Nanobody edits against a flavodoxin-like domain

The target, a flavodoxin-like domain-containing protein from Candidatus Poseidoniales, poses a mixed chemical problem. Its site consists largely of loops in which acidic side chains lie among aromatic rings, so a binder must cover nonpolar surface while accommodating charge. All structures and binding changes described here are computed rather than measured.

Target sequence: MIEKENQIGIYYGSQTGNAELLASDAGALATAYGFENKVAGLDEISVEEFSQNKFVIICTSTWGDGEQPDNAQEMYDMISEVSNDALSGTHFAVLGIGDTAFEMFCESAREWDSLLEQKGGLRTFERAECDVDYEDEADEWLVSTLELMKTEQEKED

Starting nanobody: QVQLQESGGGLVQAGGSLRLSCAASGGTSSIAVVGWFRQAPGKEREFVAASLWSSGSTYYADSVRGRFTISRDNAKNTVYLEMNSLKPEDTAVYYCAAMLKLSEFISRPRFYDFWGQGTQVTVSS

Structure prediction before any mutation:
Amino acid sequence: MIEKENQIGIYYGSQTGNAELLASDAGALATAYGFENKVAGLDEISVEEFSQNKFVIICTSTWGDGEQPDNAQEMYDMISEVSNDALSGTHFAVLGIGDTAFEMFCESAREWDSLLEQKGGLRTFERAECDVDYEDEADEWLVSTLELMKTEQEKED
Amino acid sequence: QVQLQESGGGLVQAGGSLRLSCAASGGTSSIAVVGWFRQAPGKEREFVAASLWSSGSTYYADSVRGRFTISRDNAKNTVYLEMNSLKPEDTAVYYCAAMLKLSEFISRPRFYDFWGQGTQVTVSS
């Protein structure tokens, strides 16, 4: 198992700021749970930094035809090219927002969720797929996710 | 302040075509999205199509995909909805709307800041 830093990377893909605000909320909540954490856009970090975390939370939005947000595509492509064990030892969860009016609802989140598992990550909690009134669902999901991550962190302490 | 005026509605037989126009004026440089919505009697407004103002990217409700086309004439600040293969269930008042702050929720009327008065489309069987 590759040694990972005992922290949460909280990374967002957002063109409008909604997923960024969710990531900021997740960071505040993670701090309240006692986690060392960093909130950043997927375009503001390197693959090395992404890969160092014991815990990762992705907050991402999907555009009408299933597109990644502009600030997420390059990192998605780079992580797609790493070895299939590069995220071994990383525990992850993905929070998606989108518009149920479109067939490719939350496709960005589905893609990230699948990719992180393909690269050796262990899913902490089922991904969330939230529509326009996402705040209550997202808040409940973040609490559940962070409780599960705290339990996992304490197993190794 | 953004103002929107629709035109081009009317009566048409099923299978026919119409082209709606939405003329935008007053601060149009601040528009992020122009969308078309429709409202049949006794129903809520529903999303039809949208175009992102800067990129020209287009999005459609599933019920009209392949039959309707949204386009834009930049020189005239006018957005069009070309409606082909019309069905009686397309009968509605059609509204043009403008969103100033880009949102993922382009299908939701509440994110649109300015609305036209609407134009009636009636499709007879």

Numbering is sequential along each chain, without an antibody scheme. Edits are always to the binder, and each variant is compared with the template, the best design so far.

The first variant combines Glu104Leu, Phe105Val and Ser107Tyr in CDR3, and its predicted affinity sinks far below the template's. In the template, Glu104 hydrogen-bonds to target Thr16 and Asn18, Phe105 lies against target Gly98, Asp99, Asp131, Val132 and Tyr134, and Ser107 hydrogen-bonds to target Asp99. The variant cannot be placed reliably, and the three edits' effects are inseparable.

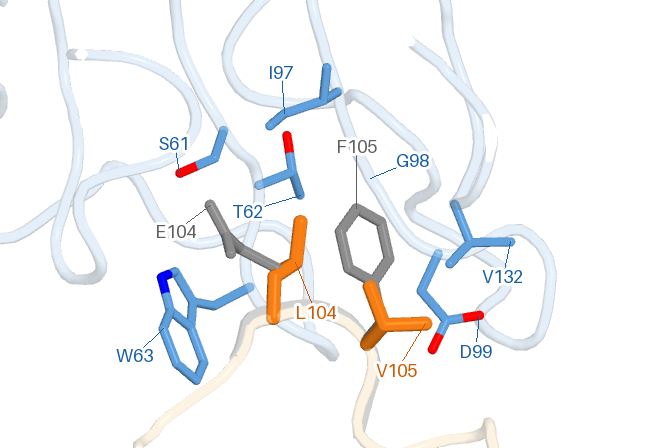
Glu104Leu and Phe105Val overlaid on the template's pose near target Trp63, Asp99 and Val132, with old side chains gray, new ones orange and target residues blue. Each close-up shows one of several predicted models, with close polar atoms joined by dashes; the description keeps to bonds found in a majority of the models.

With Ser103Leu in CDR3, the modelled interaction weakens. The serine only grazes target Thr16 and Trp63, and the leucine variant has no dependable pose. A bulky nonpolar group may suit this partly polar edge poorly.

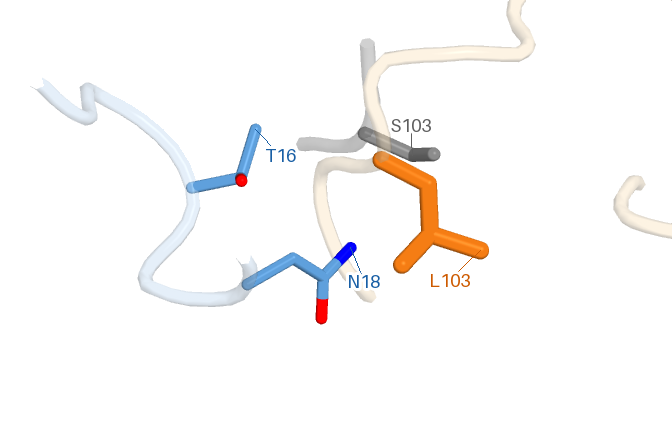
Ser103Leu beside target Thr16 and Asn18.

Phe105Val with Arg108Gln amounts to a large predicted downgrade. Valine lacks the ring's reach, and glutamine lacks the charge with which Arg108 forms salt bridges to target Asp99 and Asp131. Either could explain why the binding mode becomes uncertain.

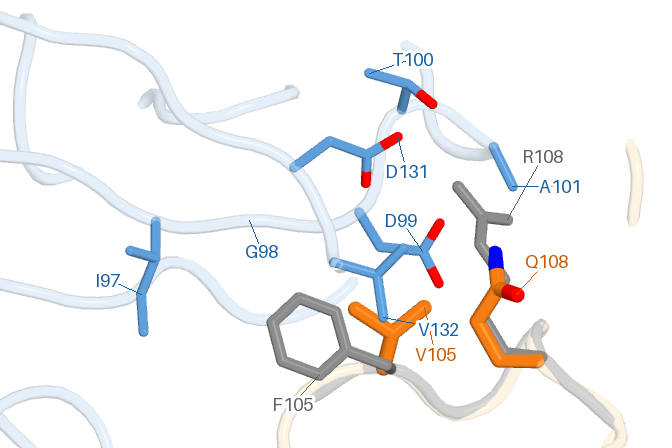
Phe105Val and Arg108Gln overlaid on the template's pose near target Asp99, Asp131 and Val132.

Ser103Ala seems to hurt predicted binding, again leaving the pose unresolved. Since small and large nonpolar replacements both lose ground, polarity may matter more than size, although the serine's faint contacts do not show why.

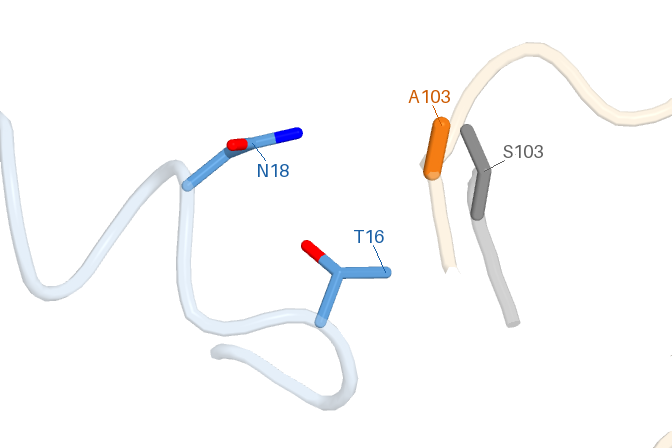
Ser103Ala beside target Thr16 and Asn18.

The next variant pairs Phe105Leu with Arg110Gln, also in CDR3. It is predicted to bind far more weakly, with no trustworthy placement. Leucine cannot reproduce a flat aromatic face, and glutamine cannot keep Arg110's salt bridge to target Asp133, so both are plausible causes.

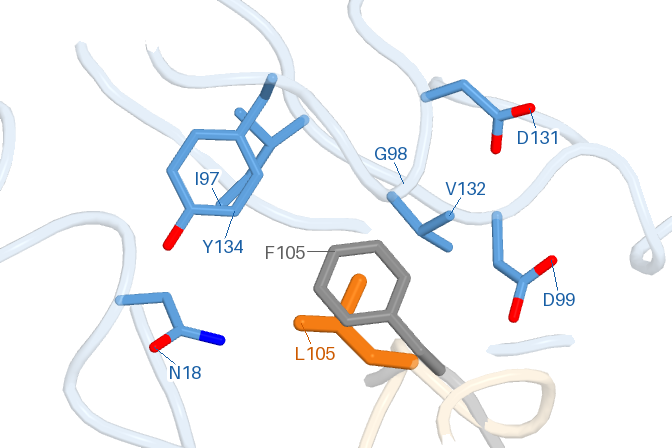
Phe105Leu among target Gly98, Val132 and Tyr134.

A variant with Ser55Arg and Tyr59Glu in CDR2, plus Ser103Gln, is expected to bind better. Where Ser55 has no lasting contact, arginine forms salt bridges with target Glu67 and Asp70, hydrogen-bonds to Gln15 and rests on Trp63. Glu59 gives up the tyrosine's contact with target Phe102 but hydrogen-bonds to the Gly64 backbone. Gln103 gains a hydrogen bond to target Asn18, consistent with a polar preference there. The gain belongs to the set, which becomes the template.

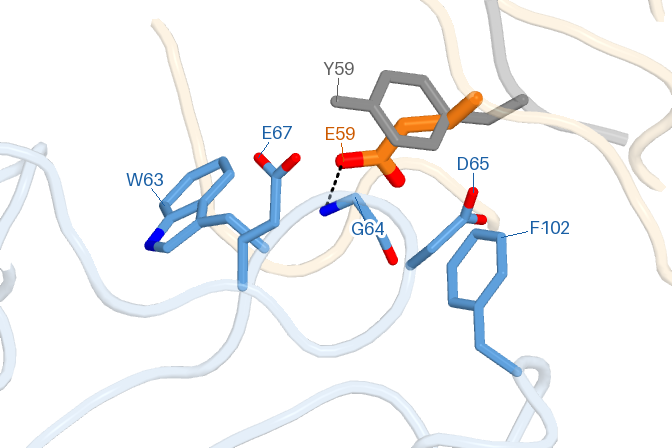
Tyr59Glu near target Trp63, Gly64 and Phe102.

With Ser54Gly and Glu59Tyr in CDR2, predicted affinity rises above the template's. Neither residue at binder position 54 holds a contact. The restored tyrosine covers target Trp63, Gly64 and Phe102 and keeps the backbone hydrogen bond. Elsewhere, Arg55 bonds to the target's Gln68 backbone and Glu104 reaches its Ile97. Aromatic packing is a likely contributor, though glycine may also relax the loop. Both edits carry forward.

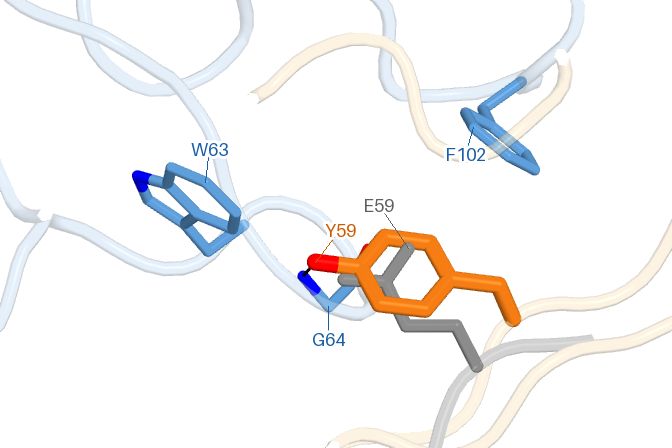
Glu59Tyr against target Trp63, Gly64 and Phe102.

With Arg55Leu and Tyr59Trp, the modelled interaction is roughly preserved. Leucine loses all the arginine's contacts, while tryptophan covers the same target residues as tyrosine without its hydrogen bond. Either the arginine's salt bridges add little or the larger ring compensates. The template stands.

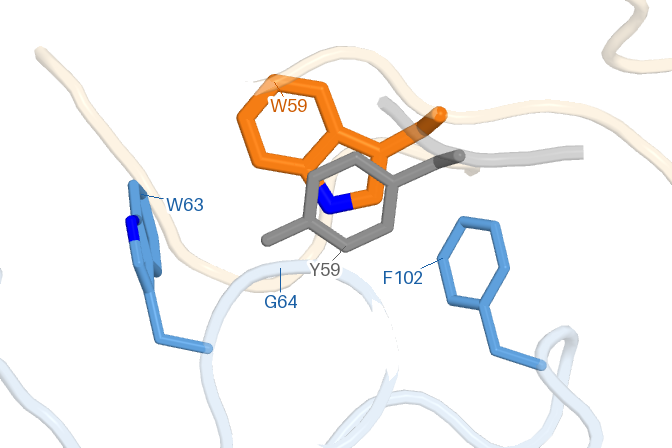
Tyr59Trp against target Trp63, Gly64 and Phe102.

Arg55Gly with Glu104Asp is a predicted downgrade. Gly55 holds no contact, and the shorter Asp104 keeps its hydrogen bonds to target Thr16 and Asn18 but packs less widely, missing Ser61 and Ile97. Because the previous variant tolerates losing Arg55, the shortened acid is a reasonable but unproven suspect.

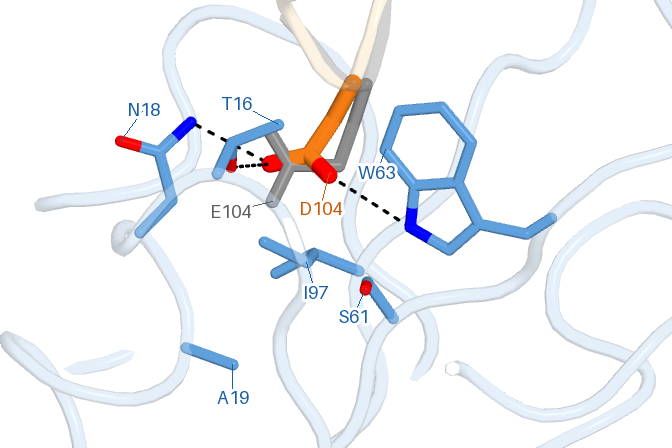
Glu104Asp near target Thr16, Asn18, Ser61 and Ile97.

Arg55Lys, Phe105Leu and Ser107Arg together appear to hurt predicted binding severely, and no clear pose emerges. Lysine retains the charge, but leucine removes the ring, and arginine may be too large where Ser107 sits closely against target Asp99 and Phe102.

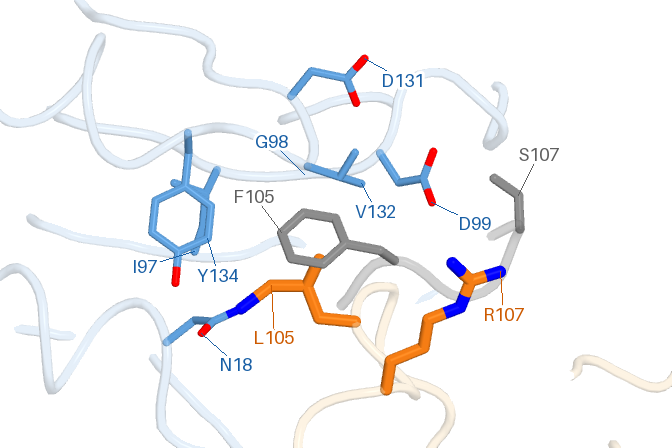
Phe105Leu and Ser107Arg near target Asp99, Val132 and Tyr134.

Phe105Ile and Ile106Leu come next, in CDR3. They sharply reduce expected binding and leave the placement uncertain. The template's Ile106 touches target Phe102 and makes a backbone hydrogen bond to Asp99. Both replacements are hydrophobic, suggesting that shape matters in this stretch.

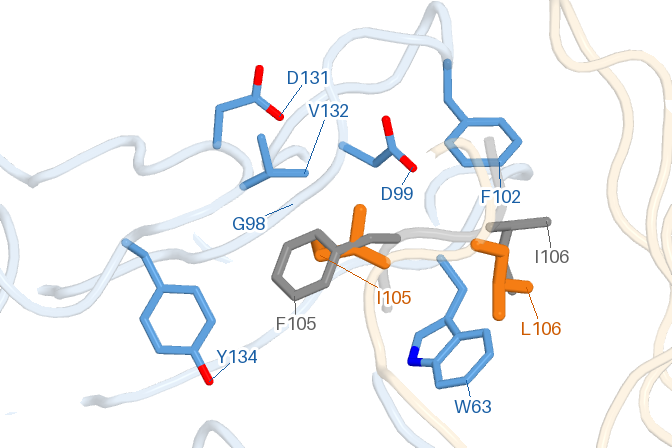
Phe105Ile and Ile106Leu near target Asp99, Phe102 and Tyr134.

The variant with Phe105Tyr and Phe111Ala, both in CDR3, is predicted to bind much worse. Tyrosine adds a hydroxyl to a closely surrounded ring, while alanine removes the ring resting on target Val132. Without a reliable pose, the cause stays open.

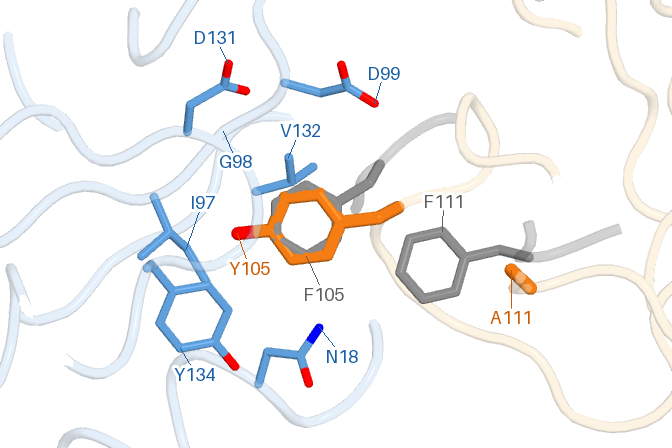
Phe105Tyr and Phe111Ala near target Asp131, Val132 and Tyr134.

With Leu52Glu in CDR2, predicted affinity climbs far above the template's. Leucine packs against target Trp63, whereas glutamate only brushes Trp63 and Gly64, and Arg55 loses its bond to the target's Gln68 backbone. These contacts do not explain the gain, but the edit is made alone and earns the credit. It enters the template.

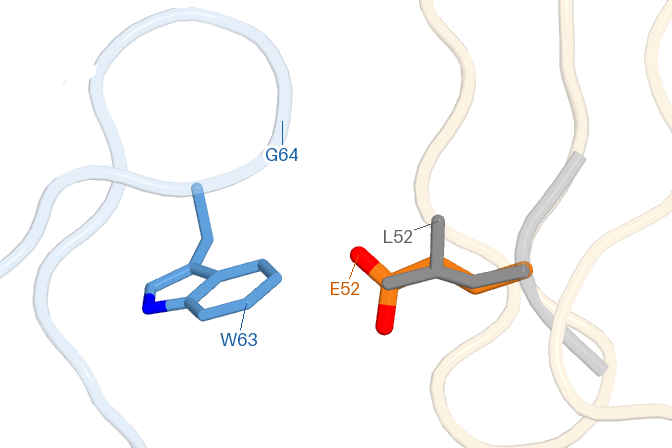
Leu52Glu beside target Trp63 and Gly64.

With Arg108Asn, the modelled interaction holds about level. The arginine's salt bridge to target Asp131 and packing on Val132 give way to marginal contact with Asp99 and Val132. That bridge therefore seems dispensable in this template, which is retained.

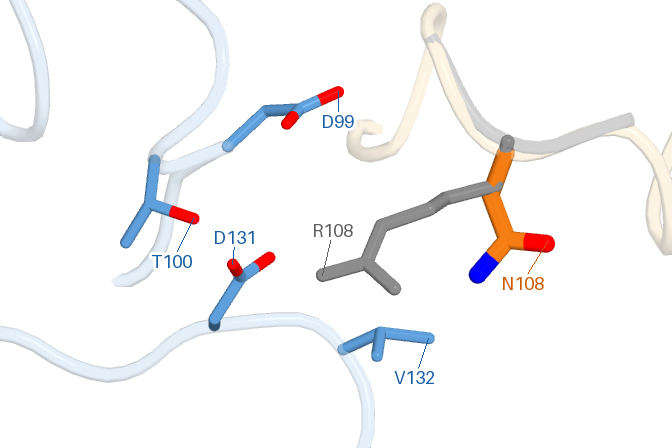
Arg108Asn near target Asp99, Asp131 and Val132.

Arg108Lys with Phe111Ile counts as a predicted downgrade. Lysine forms salt bridges with target Asp99 and Asp131, but isoleucine scarcely reaches target Val132, which Phe111 covers. Given that binder position 108 tolerates asparagine, the lost ring is the likelier cause.

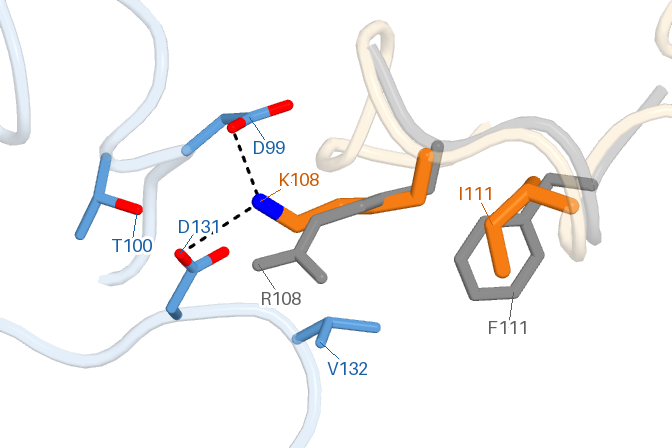
Arg108Lys and Phe111Ile near target Asp99, Asp131 and Val132.

Arg55Phe, Tyr59Arg and Phe105Tyr together seem to hurt predicted binding greatly. Phe55 forfeits the salt bridges, and Arg59 loses contact with target Trp63 and the hydrogen bond to Gly64. Tyr105 keeps the ring's packing and adds hydrogen bonds to the target's Gly98 and Asp131 backbones. However, binder Ser57 and Ile106 lose their bonds to target Glu67 and Asp99, respectively. The new bonds apparently cannot offset the losses, and no single edit can be blamed.

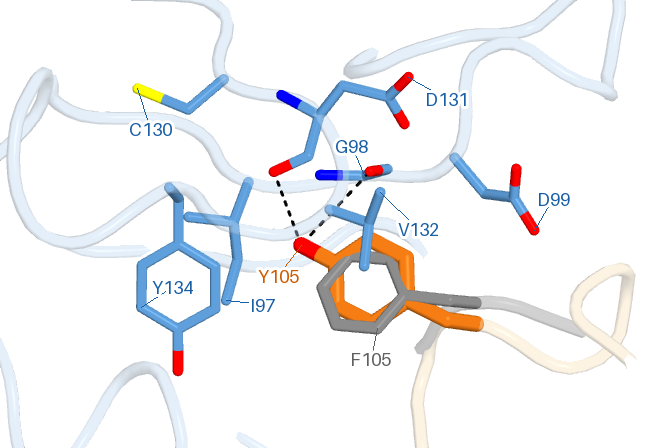
Phe105Tyr among target Gly98, Asp131 and Tyr134.

The best design overall is the Leu52Glu variant, which also carries Ser54Gly, Ser55Arg and Ser103Gln. It has a confidently modelled interface and far stronger predicted binding than the start.

Final nanobody: QVQLQESGGGLVQAGGSLRLSCAASGGTSSIAVVGWFRQAPGKEREFVAASEWGRGSTYYADSVRGRFTISRDNAKNTVYLEMNSLKPEDTAVYYCAAMLKLQEFISRPRFYDFWGQGTQVTVSS

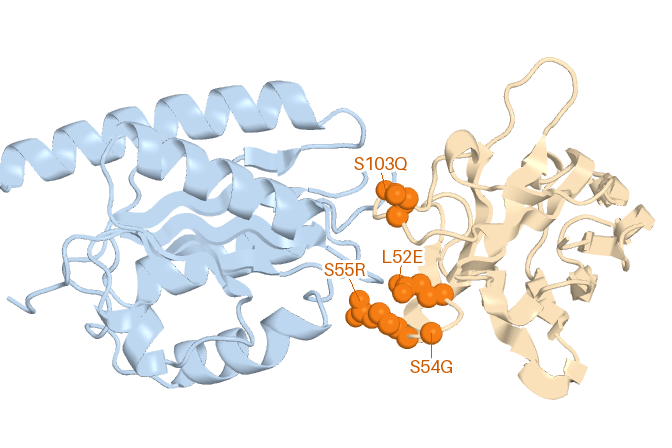
The final complex, with the target pale blue, the binder pale orange and side chains that differ from the start as orange spheres.

For this target, the predictions favor a CDR3 that keeps Phe105 against target Gly98, Val132 and Tyr134. Every variant replacing it fares far worse, although none changes it alone. They also favor a long acid at binder position 104 and a polar residue at 103, both facing target Asn18, with Ile106 and a small Ser107 bonding to target Asp99. Phe111 over target Val132 and Arg110 beside target Asp133 appear worth keeping, on evidence from combined edits.

In CDR2, the predictions favor an aromatic ring at position 59, across target Trp63, Gly64 and Phe102, and glutamate at 52, the clearest single gain. Binder Arg55 and Arg108 complement the acidic surface but appear replaceable. The changes to avoid are nonpolar residues at binder position 103, shortening Glu104, and giving up either CDR3 phenylalanine at 105 or 111.